User: What surface does this 63-residue minibinder cover on its target, a DinB superfamily protein from Streptomyces?

Target: MDTTTLALAYEKLLAAAESVTDDSPLPDADRAQVDWVLAHVALSDRALAGAARQVLAGEPARIDNAPAMSKTAIASLLASTTHEERTEMVRRNAMELLGLLERTPDAGVGAAVQARLVDRGGNEVFDDVLMWGDVIRMRAEEHIPGHAANLASRVRNTGRT

Starting binder: MSEKEKLFAEYKDFLDKLVKHLKKAAADSDDDDDDYFFGVDPSEVLGDPDLLYPALKQLIQAL

The predicted pose of the binder on its target:
Amino acid sequence: MDTTTLALAYEKLLAAAESVTDDSPLPDADRAQVDWVLAHVALSDRALAGAARQVLAGEPARIDNAPAMSKTAIASLLASTTHEERTEMVRRNAMELLGLLERTPDAGVGAAVQARLVDRGGNEVFDDVLMWGDVIRMRAEEHIPGHAANLASRVRNTGRT
Amino acid sequence: MSEKEKLFAEYKDFLDKLVKHLKKAAADSDDDDDDYFFGVDPSEVLGDPDLLYPALKQLIQAL
């Protein structure tokens, strides 16, 4: 499958993340958002890589975003990692997903994926079948660019007090 | 074409399935529920296209 747009979206996200460190003078609210975005993307890419392996193997594919939305899972990740370690986790997990997609035949665009989505409160907000190509297009065009823009806006404001 | 119209057209299948979910959630709601859909009542989202657009964007960001 073509990964060009998705790869460019990850490059923008990672560039914004790499412009700051744990020592950067960010307001607490902005730091909390930077931390959440990196943890969420790292965990959600892990879930998508799982689905990508299922599609590549010709198996029934599933996505569950609950681990990537879980307050407990995110808090545990933040408590055990540095900003640099989380940034590298995002990079590594994105590279794995991109590699799986590049190995997936174009026919994989039409693969059915059962997607169960929750909000931050754990409320189910979606449970239906999606086409795999649509999931990847949404990630490339909306999900990762949205998080990259949010992160970039917060790090550009560093030192504007 | 507006960004709303473009997003709805591009992700029509996903939008149709989101609307199906919201209709089910609105029919199944309990009297004492605080938040069903990113802090918003499903019936209010269904009733207003200006609430449906941010709902679709939030769902995409949760994926």
């Amino acid at each position: 499958m073509d990964t060009t747009t998705l790869a460019l979206a990850y490059e923008k996200l990672l560039a914004a993340a790499e412009s700051v460190t744990d020592d950067s003078p960010l307001p607490d609210a902005d730091r909390a958002q930077v931390d959440w975005v990196l943890a969420h993307v790292a965990l959600s890419d892990r879930a998508l890589a799982g689905a990508a392996r299922q599609v590549l193997a010709g198996e029934p594919a599933r996505i569950d975003n609950a681990p990537a939305m879980s307050k407990t899972a995110i808090a545990s990740l933040l408590a055990s990692t540095t900003h640099e370690e989380r940034t590298e986790m995002v990079r590594r997990n994105a590279m794995e997903l991109l590699g799986l997609l590049e190995r997936t035949p174009d026919a994989g665009v039409g693969a059915a994926v059962q997607a169960r989505l929750v909000d931050r409160g754990g409320n189910e907000v979606f449970d239906d079948v999606l086409m795999w190509g649509d999931v990847i297009r949404m990630r490339a065009e909306e999900h990762i660019p949205g998080h990259a823009a949010n992160l970039a806006s917060r790090v550009r404001n560093t030192g504007r007090t | 074409m507006s960004e709303k119209e473009k997003l709805f057209a591009e992700y029509k299948d996903f939008l149709d399935k989101l609307v199906k979910h919201l209709k089910k959630a609105a029919a199944d709601s309990d009297d004492d529920d605080d938040d069903y859909f990113f802090g918003v009542d499903p019936s209010e989202v269904l009733g207003d296209p200006d609430l449906l657009y941010p709902a679709l964007k939030q769902l995409i960001q949760a994926l």

Advisor: It covers a hydrophobic patch where the target's strand residues L117, V125, F126 and L130 meet helical M138. Beside it lie the target's charged R137, E141 and E142, and its histidines H40, H143 and H147. The binder's second helix lies against the strands, its first faces the charges, and its fourth reaches the histidines. All structures and outcomes here are a prediction model's view, not laboratory measurements. Each candidate is built on the best design so far, called the template.

User: With L to F at position 18 and L to M at position 63, is the binder a weaker or stronger partner?

Advisor: Stronger, the prediction suggests. In the second helix, L18 only grazes the target's V125 and F126, whereas F18 rests against F126. At the binder's tip, M63 keeps leucine's contact with target L117 and also reaches M138. Both plausibly cover the hydrophobic patch more fully, though neither can be credited alone. This candidate becomes the template.

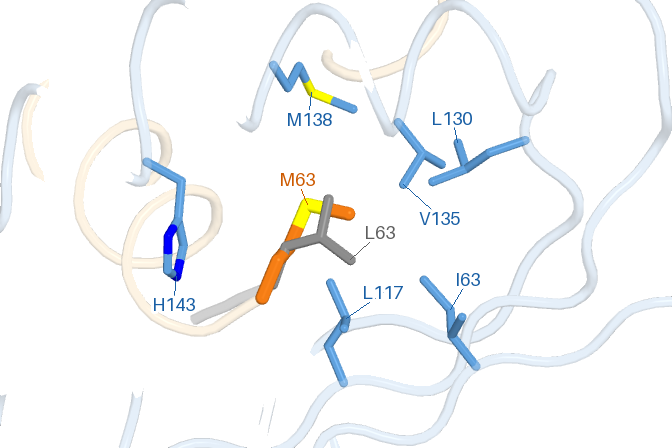
L to M at position 63, with the old side chain gray, the new one orange, and target residues including L117, V135 and M138 blue. Only one of the repeated predictions is pictured each time, with dashes for its possible hydrogen bonds; the description keeps to bonds found in a majority of the models.

User: Would ordering I to T at position 60 with Q to R at position 61 give me a better binder?

Advisor: No, a far worse one is predicted. In the fourth helix, both positions stop packing against target H143. R61 keeps its backbone hydrogen bonds but loses those the glutamine side chain makes to the target backbone at E142 and H147. That suggests a fit arginine cannot copy, though threonine may also contribute. The template stays.

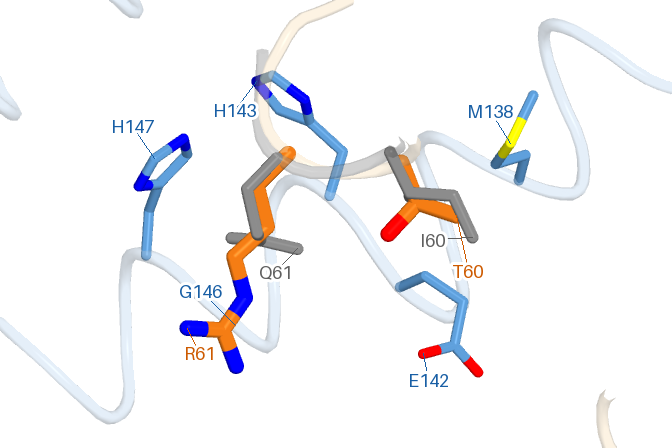
Q to R at position 61 and I to T at position 60, with target M138, E142, H143 and H147.

User: If I made H to L at position 21 and Q to T at position 61, would binding suffer?

Advisor: Yes, predicted binding suffers greatly. In the template, H21 in the second helix lies along target E124, V125 and F126, while Q61 bonds to the histidine cluster. The candidate cannot be placed reliably, so disruption of those contacts is only a guess. Neither edit is kept.

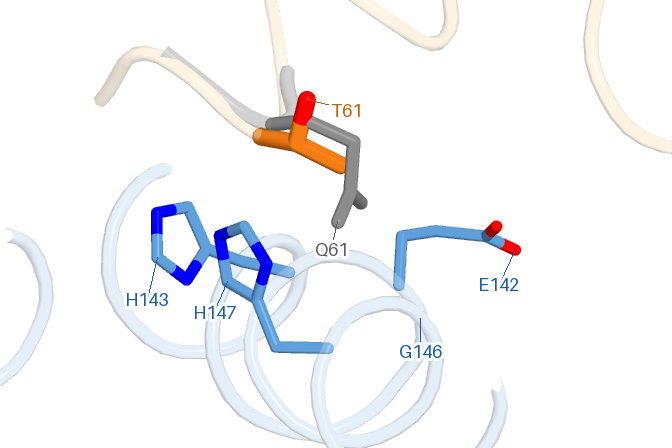
Q to T at position 61, with target E142, H143, G146 and H147.

User: Would E to Q at position 10 plus F to P at position 14 count as affinity maturation?

Advisor: No, computed affinity erodes sharply. Q10, in the first helix, trades a salt bridge with target R137 for a hydrogen bond to E141. P14 still touches target L130 and M138 but loses phenylalanine's contact with F126. Proline also lacks a backbone amide hydrogen and may disturb the second helix. Both edits are dropped.

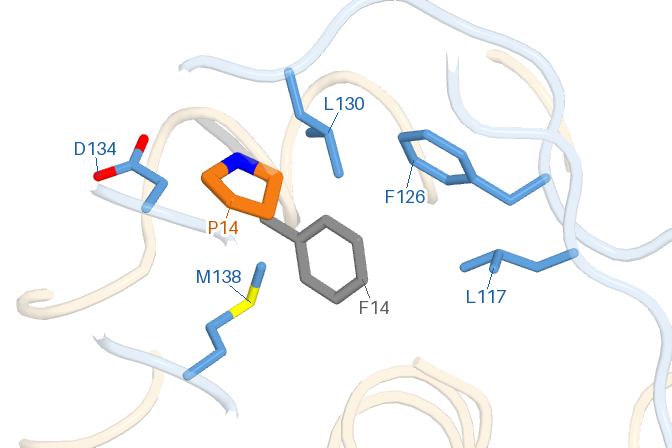
F to P at position 14, with target F126, L130 and M138.

User: Does I to N at position 60 with Q to Y at position 61 strengthen binding?

Advisor: No, modelled binding gets much weaker, so the template stands. No trustworthy arrangement emerges to show new contacts. Possibly the polar asparagine suits target M138 poorly, or tyrosine is too bulky for glutamine's place beside target H143 and G146.

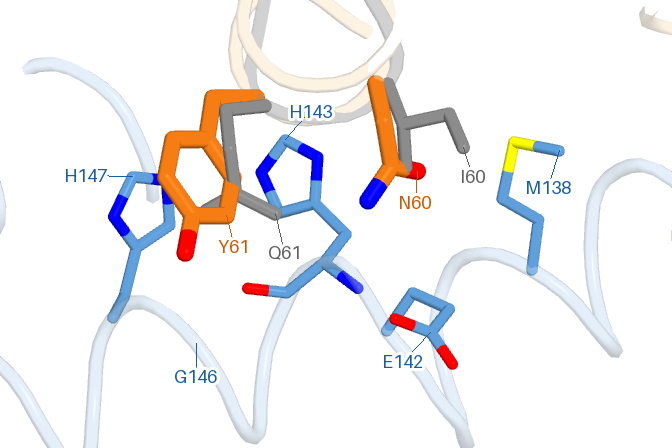
Q to Y at position 61 and I to N at position 60, with target M138, H143 and G146.

User: Is a candidate with I to V at position 60 and A to V at position 62 a weaker or stronger partner?

Advisor: Much weaker, it appears from the prediction. V62 makes the same contacts as alanine, with target N65 and M69. V60 still leans on target E142 and gains a backbone hydrogen bond to H143, but no longer packs against M138 or H143. Binder E10 also loses its salt bridge. Isoleucine's extra reach may matter, although the edits are not separated. Neither carries forward.

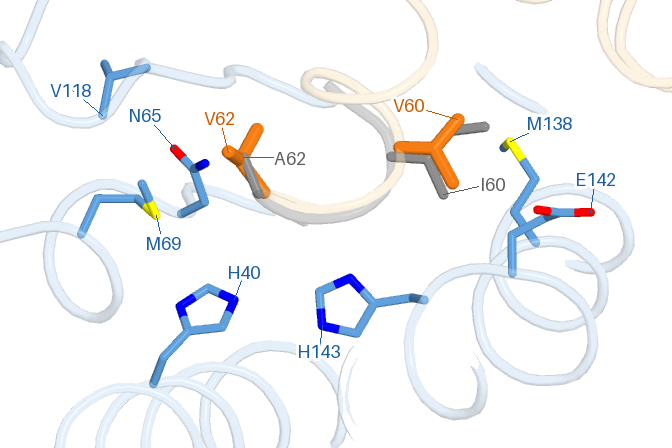
A to V at position 62 and I to V at position 60, with target N65, M69, M138 and E142.

User: Would I get a better binder by ordering Y to N at position 11 and H to F at position 21?

Advisor: No, an equivalent one is expected. Y11, in the loop after the first helix, lies against target R137, M138 and E142 and hydrogen-bonds to E141. N11 keeps M138 and bonds to R137 instead, while binder E10 loses its salt bridge. F21 gives up histidine's hydrogen bond to the target's E124 backbone but extends its packing to D127. Gains and losses may cancel, and the template is unchanged.

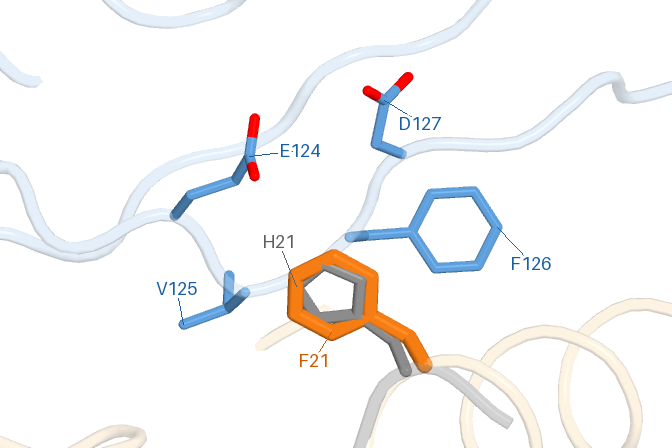
H to F at position 21, with target E124 through D127.

User: Would binding suffer from L to K at position 59 and Q to F at position 61?

Advisor: Yes, severely, according to the prediction. L59 in the fourth helix normally sits against target L117 and F126, where burying a charge would probably be costly, and phenylalanine cannot supply glutamine's side-chain hydrogen bonds. The candidate's placement is too uncertain to check either idea, and it is set aside.

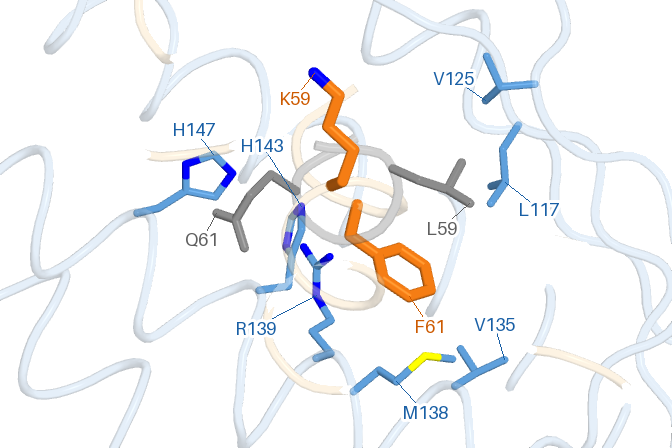
Q to F at position 61 and L to K at position 59, with target L117, V125, H143 and H147.

User: Are E to Y at position 10 and Y to N at position 36 an affinity-maturing pair?

Advisor: No, they erode predicted affinity. Y10 retains the backbone hydrogen bond to target R137 but loses the salt bridge, with no new charge pairing in return. In a binder loop, Y36 makes a backbone hydrogen bond to target N123, whereas N36 only brushes D119 and N123. Either loss could matter, and the template stays.

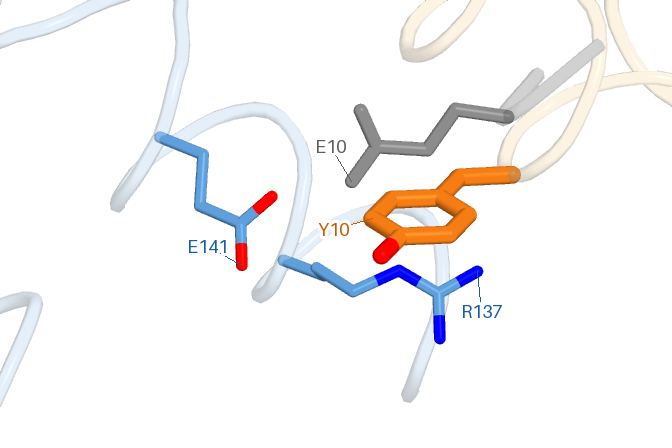
E to Y at position 10, with target R137 and E141.

User: Do F to L at position 38 and I to V at position 60 strengthen binding?

Advisor: No, computed binding gets weaker. The binder's loop residue F38 rests on target D119 and V125, with a backbone hydrogen bond to D119, but L38 makes no lasting contact. V60 again loses target M138 and H143, and binder H21 shifts from target E124 toward D127. The smaller side chains seem to fill the interface less well. Neither is kept.

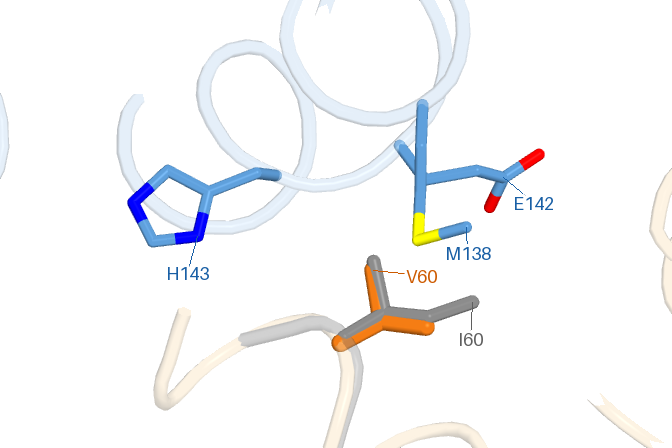
I to V at position 60, with target M138, E142 and H143.

User: Do K to R at position 4 and E to K at position 10 make a weaker or stronger partner?

Advisor: Stronger, as modelled. E10 pairs with target R137 but sits near the like charges of E141 and E142. K10 reverses this, forming salt bridges to those glutamates while lying against the positive R137. Binder Y11 moves its hydrogen bond from target E141 to E142, and binder L7 loses touch with E142. Position 4 has no stable target contact before or after, so better charge matching is the likelier explanation, though unproven without separate edits. Both join the template.

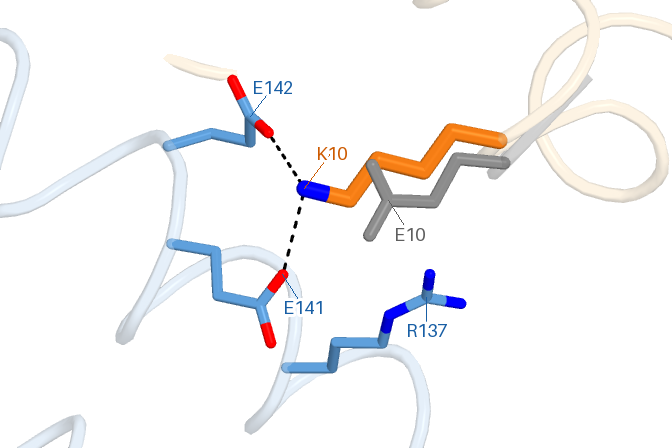
E to K at position 10, with target R137, E141 and E142.

User: Would ordering Y to K at position 11 with H to N at position 21 improve on what I have now?

Advisor: No, a much worse binder is predicted. K11 replaces tyrosine's hydrogen bond to target E142 with a salt bridge, but binder K10 loses its own bridge there, so the lysines may compete. N21 stops packing against target E124 and V125, keeps F126, and bonds to the backbone of D127 instead of E124. Both edits are discarded.

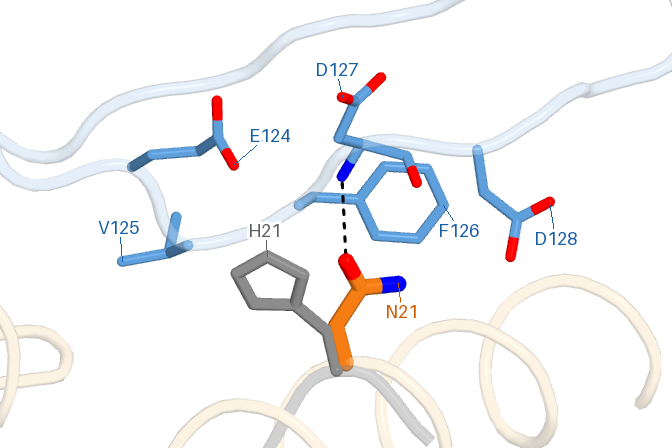
H to N at position 21, with target E124 through D128.

User: If F to N at position 14 and K to R at position 20 were made, would binding suffer?

Advisor: Yes, it is expected to suffer badly. The template's F14 nestles among target L117, F126, L130 and M138, and its K20 pairs with target D128. A small polar residue probably serves that hydrophobic hollow poorly, but this candidate has no dependable bound structure, and arginine's share is unknown. The template stands.

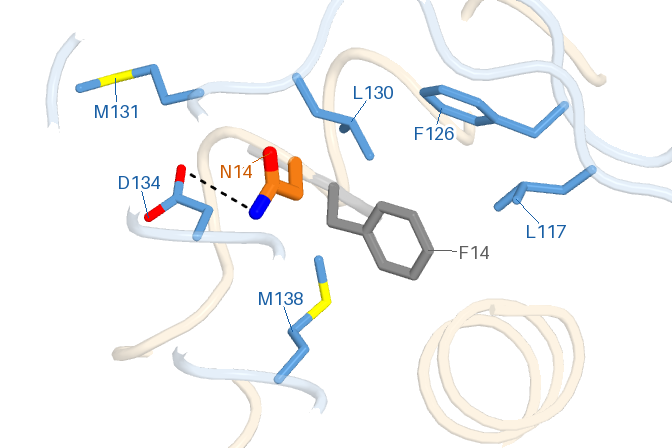
F to N at position 14, with target L117, F126, L130 and M138.

User: Would H to F at position 21 with Y to K at position 36 mature affinity?

Advisor: No, predicted affinity stays flat. F21 again exchanges the hydrogen bond to target E124 for contact with D127. K36 loses the backbone bond to target N123 and only skims that loop, suggesting this bond is dispensable here. Neither edit is adopted.

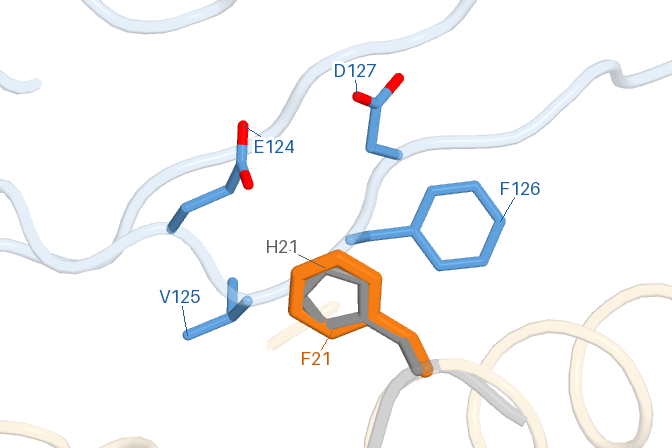
H to F at position 21, beside target E124, V125, F126 and D127.

User: Does H to F at position 21 strengthen binding alongside S to A at position 29?

Advisor: No, modelled binding stays about the same. Loop position 29 has no persistent target contact with either side chain. F21 lies along target E124 through D127, and binder D35 gains a backbone hydrogen bond to target N123, with no evident net benefit. The template remains.

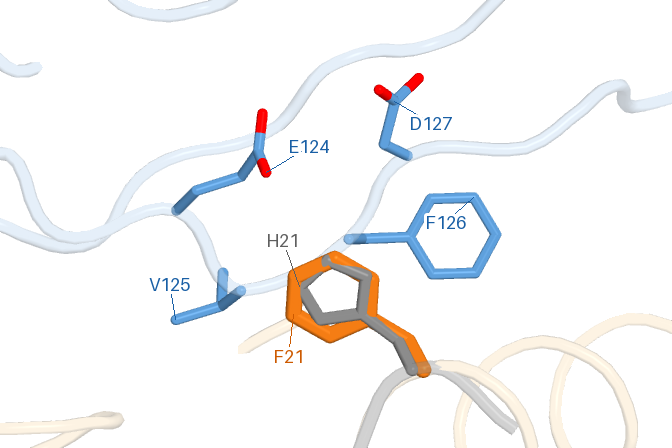
H to F at position 21, shown with target E124 through D127.

User: Is the candidate with H to F at position 21 and D to P at position 34 a weaker or stronger partner?

Advisor: Apparently neither, by the prediction. Loop residue D34 hardly reaches target N123, and proline has no regular contact. F21 repeats its packing along the strand and, as in the previous two candidates, binder F14 loses target L117. Phenylalanine seems an adequate substitute for histidine's ring, but the template keeps H21 and D34.

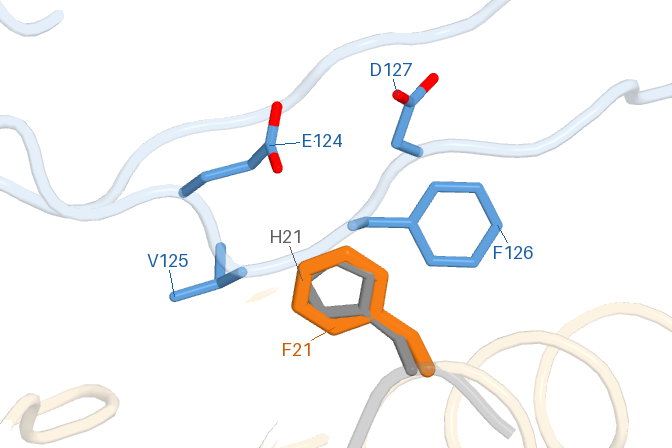
H to F at position 21, near target E124, V125, F126 and D127.

User: Would ordering F to M at position 18 and H to D at position 21 give me a better binder?

Advisor: No, the prediction is a far worse binder. The edits remove rings that rest on target F126, and aspartate would bring negative charge near the target's E124, D127 and D128. These are inferences, since the candidate settles into no convincing position. It is not retained.

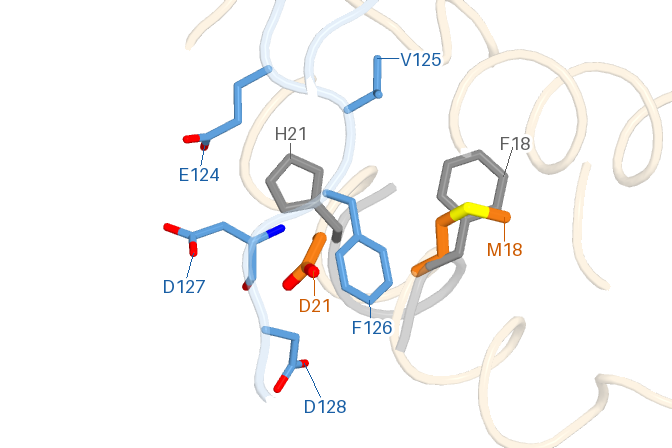
H to D at position 21 and F to M at position 18, laid onto the template's pose, with target E124 through D128.

User: Which design is best overall, and what does this target want?

Advisor: The best carries K to R at position 4, E to K at position 10, L to F at position 18 and L to M at position 63. It is predicted to bind far better than the start, with a confidently modelled interface.

Its sequence: MSEREKLFAKYKDFLDKFVKHLKKAAADSDDDDDDYFFGVDPSEVLGDPDLLYPALKQLIQAM

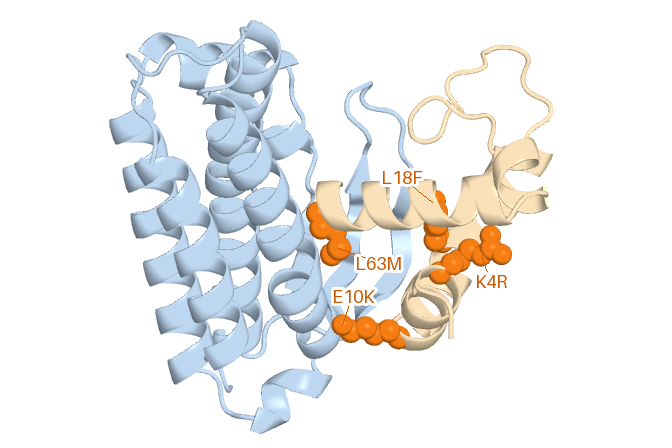
The whole final complex, with the target pale blue, the binder pale orange, and side chains that differ from the start as orange spheres.

The predictions favor generous hydrophobic coverage of the target's L117, V125, F126 and M138, supplied by the binder's aromatic F14, F18 and F38 and nonpolar L59, I60 and M63. Binder position 21 appears to want a flat ring, either histidine or phenylalanine. At the polar edges, they favor lysine at 10 facing target E141 and E142, and glutamine at 61 bonding to the target backbone among the histidines.

Edits at binder loop positions 29 and 34 appear tolerated, while 11 and 36 give mixed results. Because the edits come in pairs, individual preferences remain inferences. With that limit, the predictions argue against replacing the binder's Q61, shrinking I60 or F38, putting a charge at 59, or removing the rings at 14 and 21.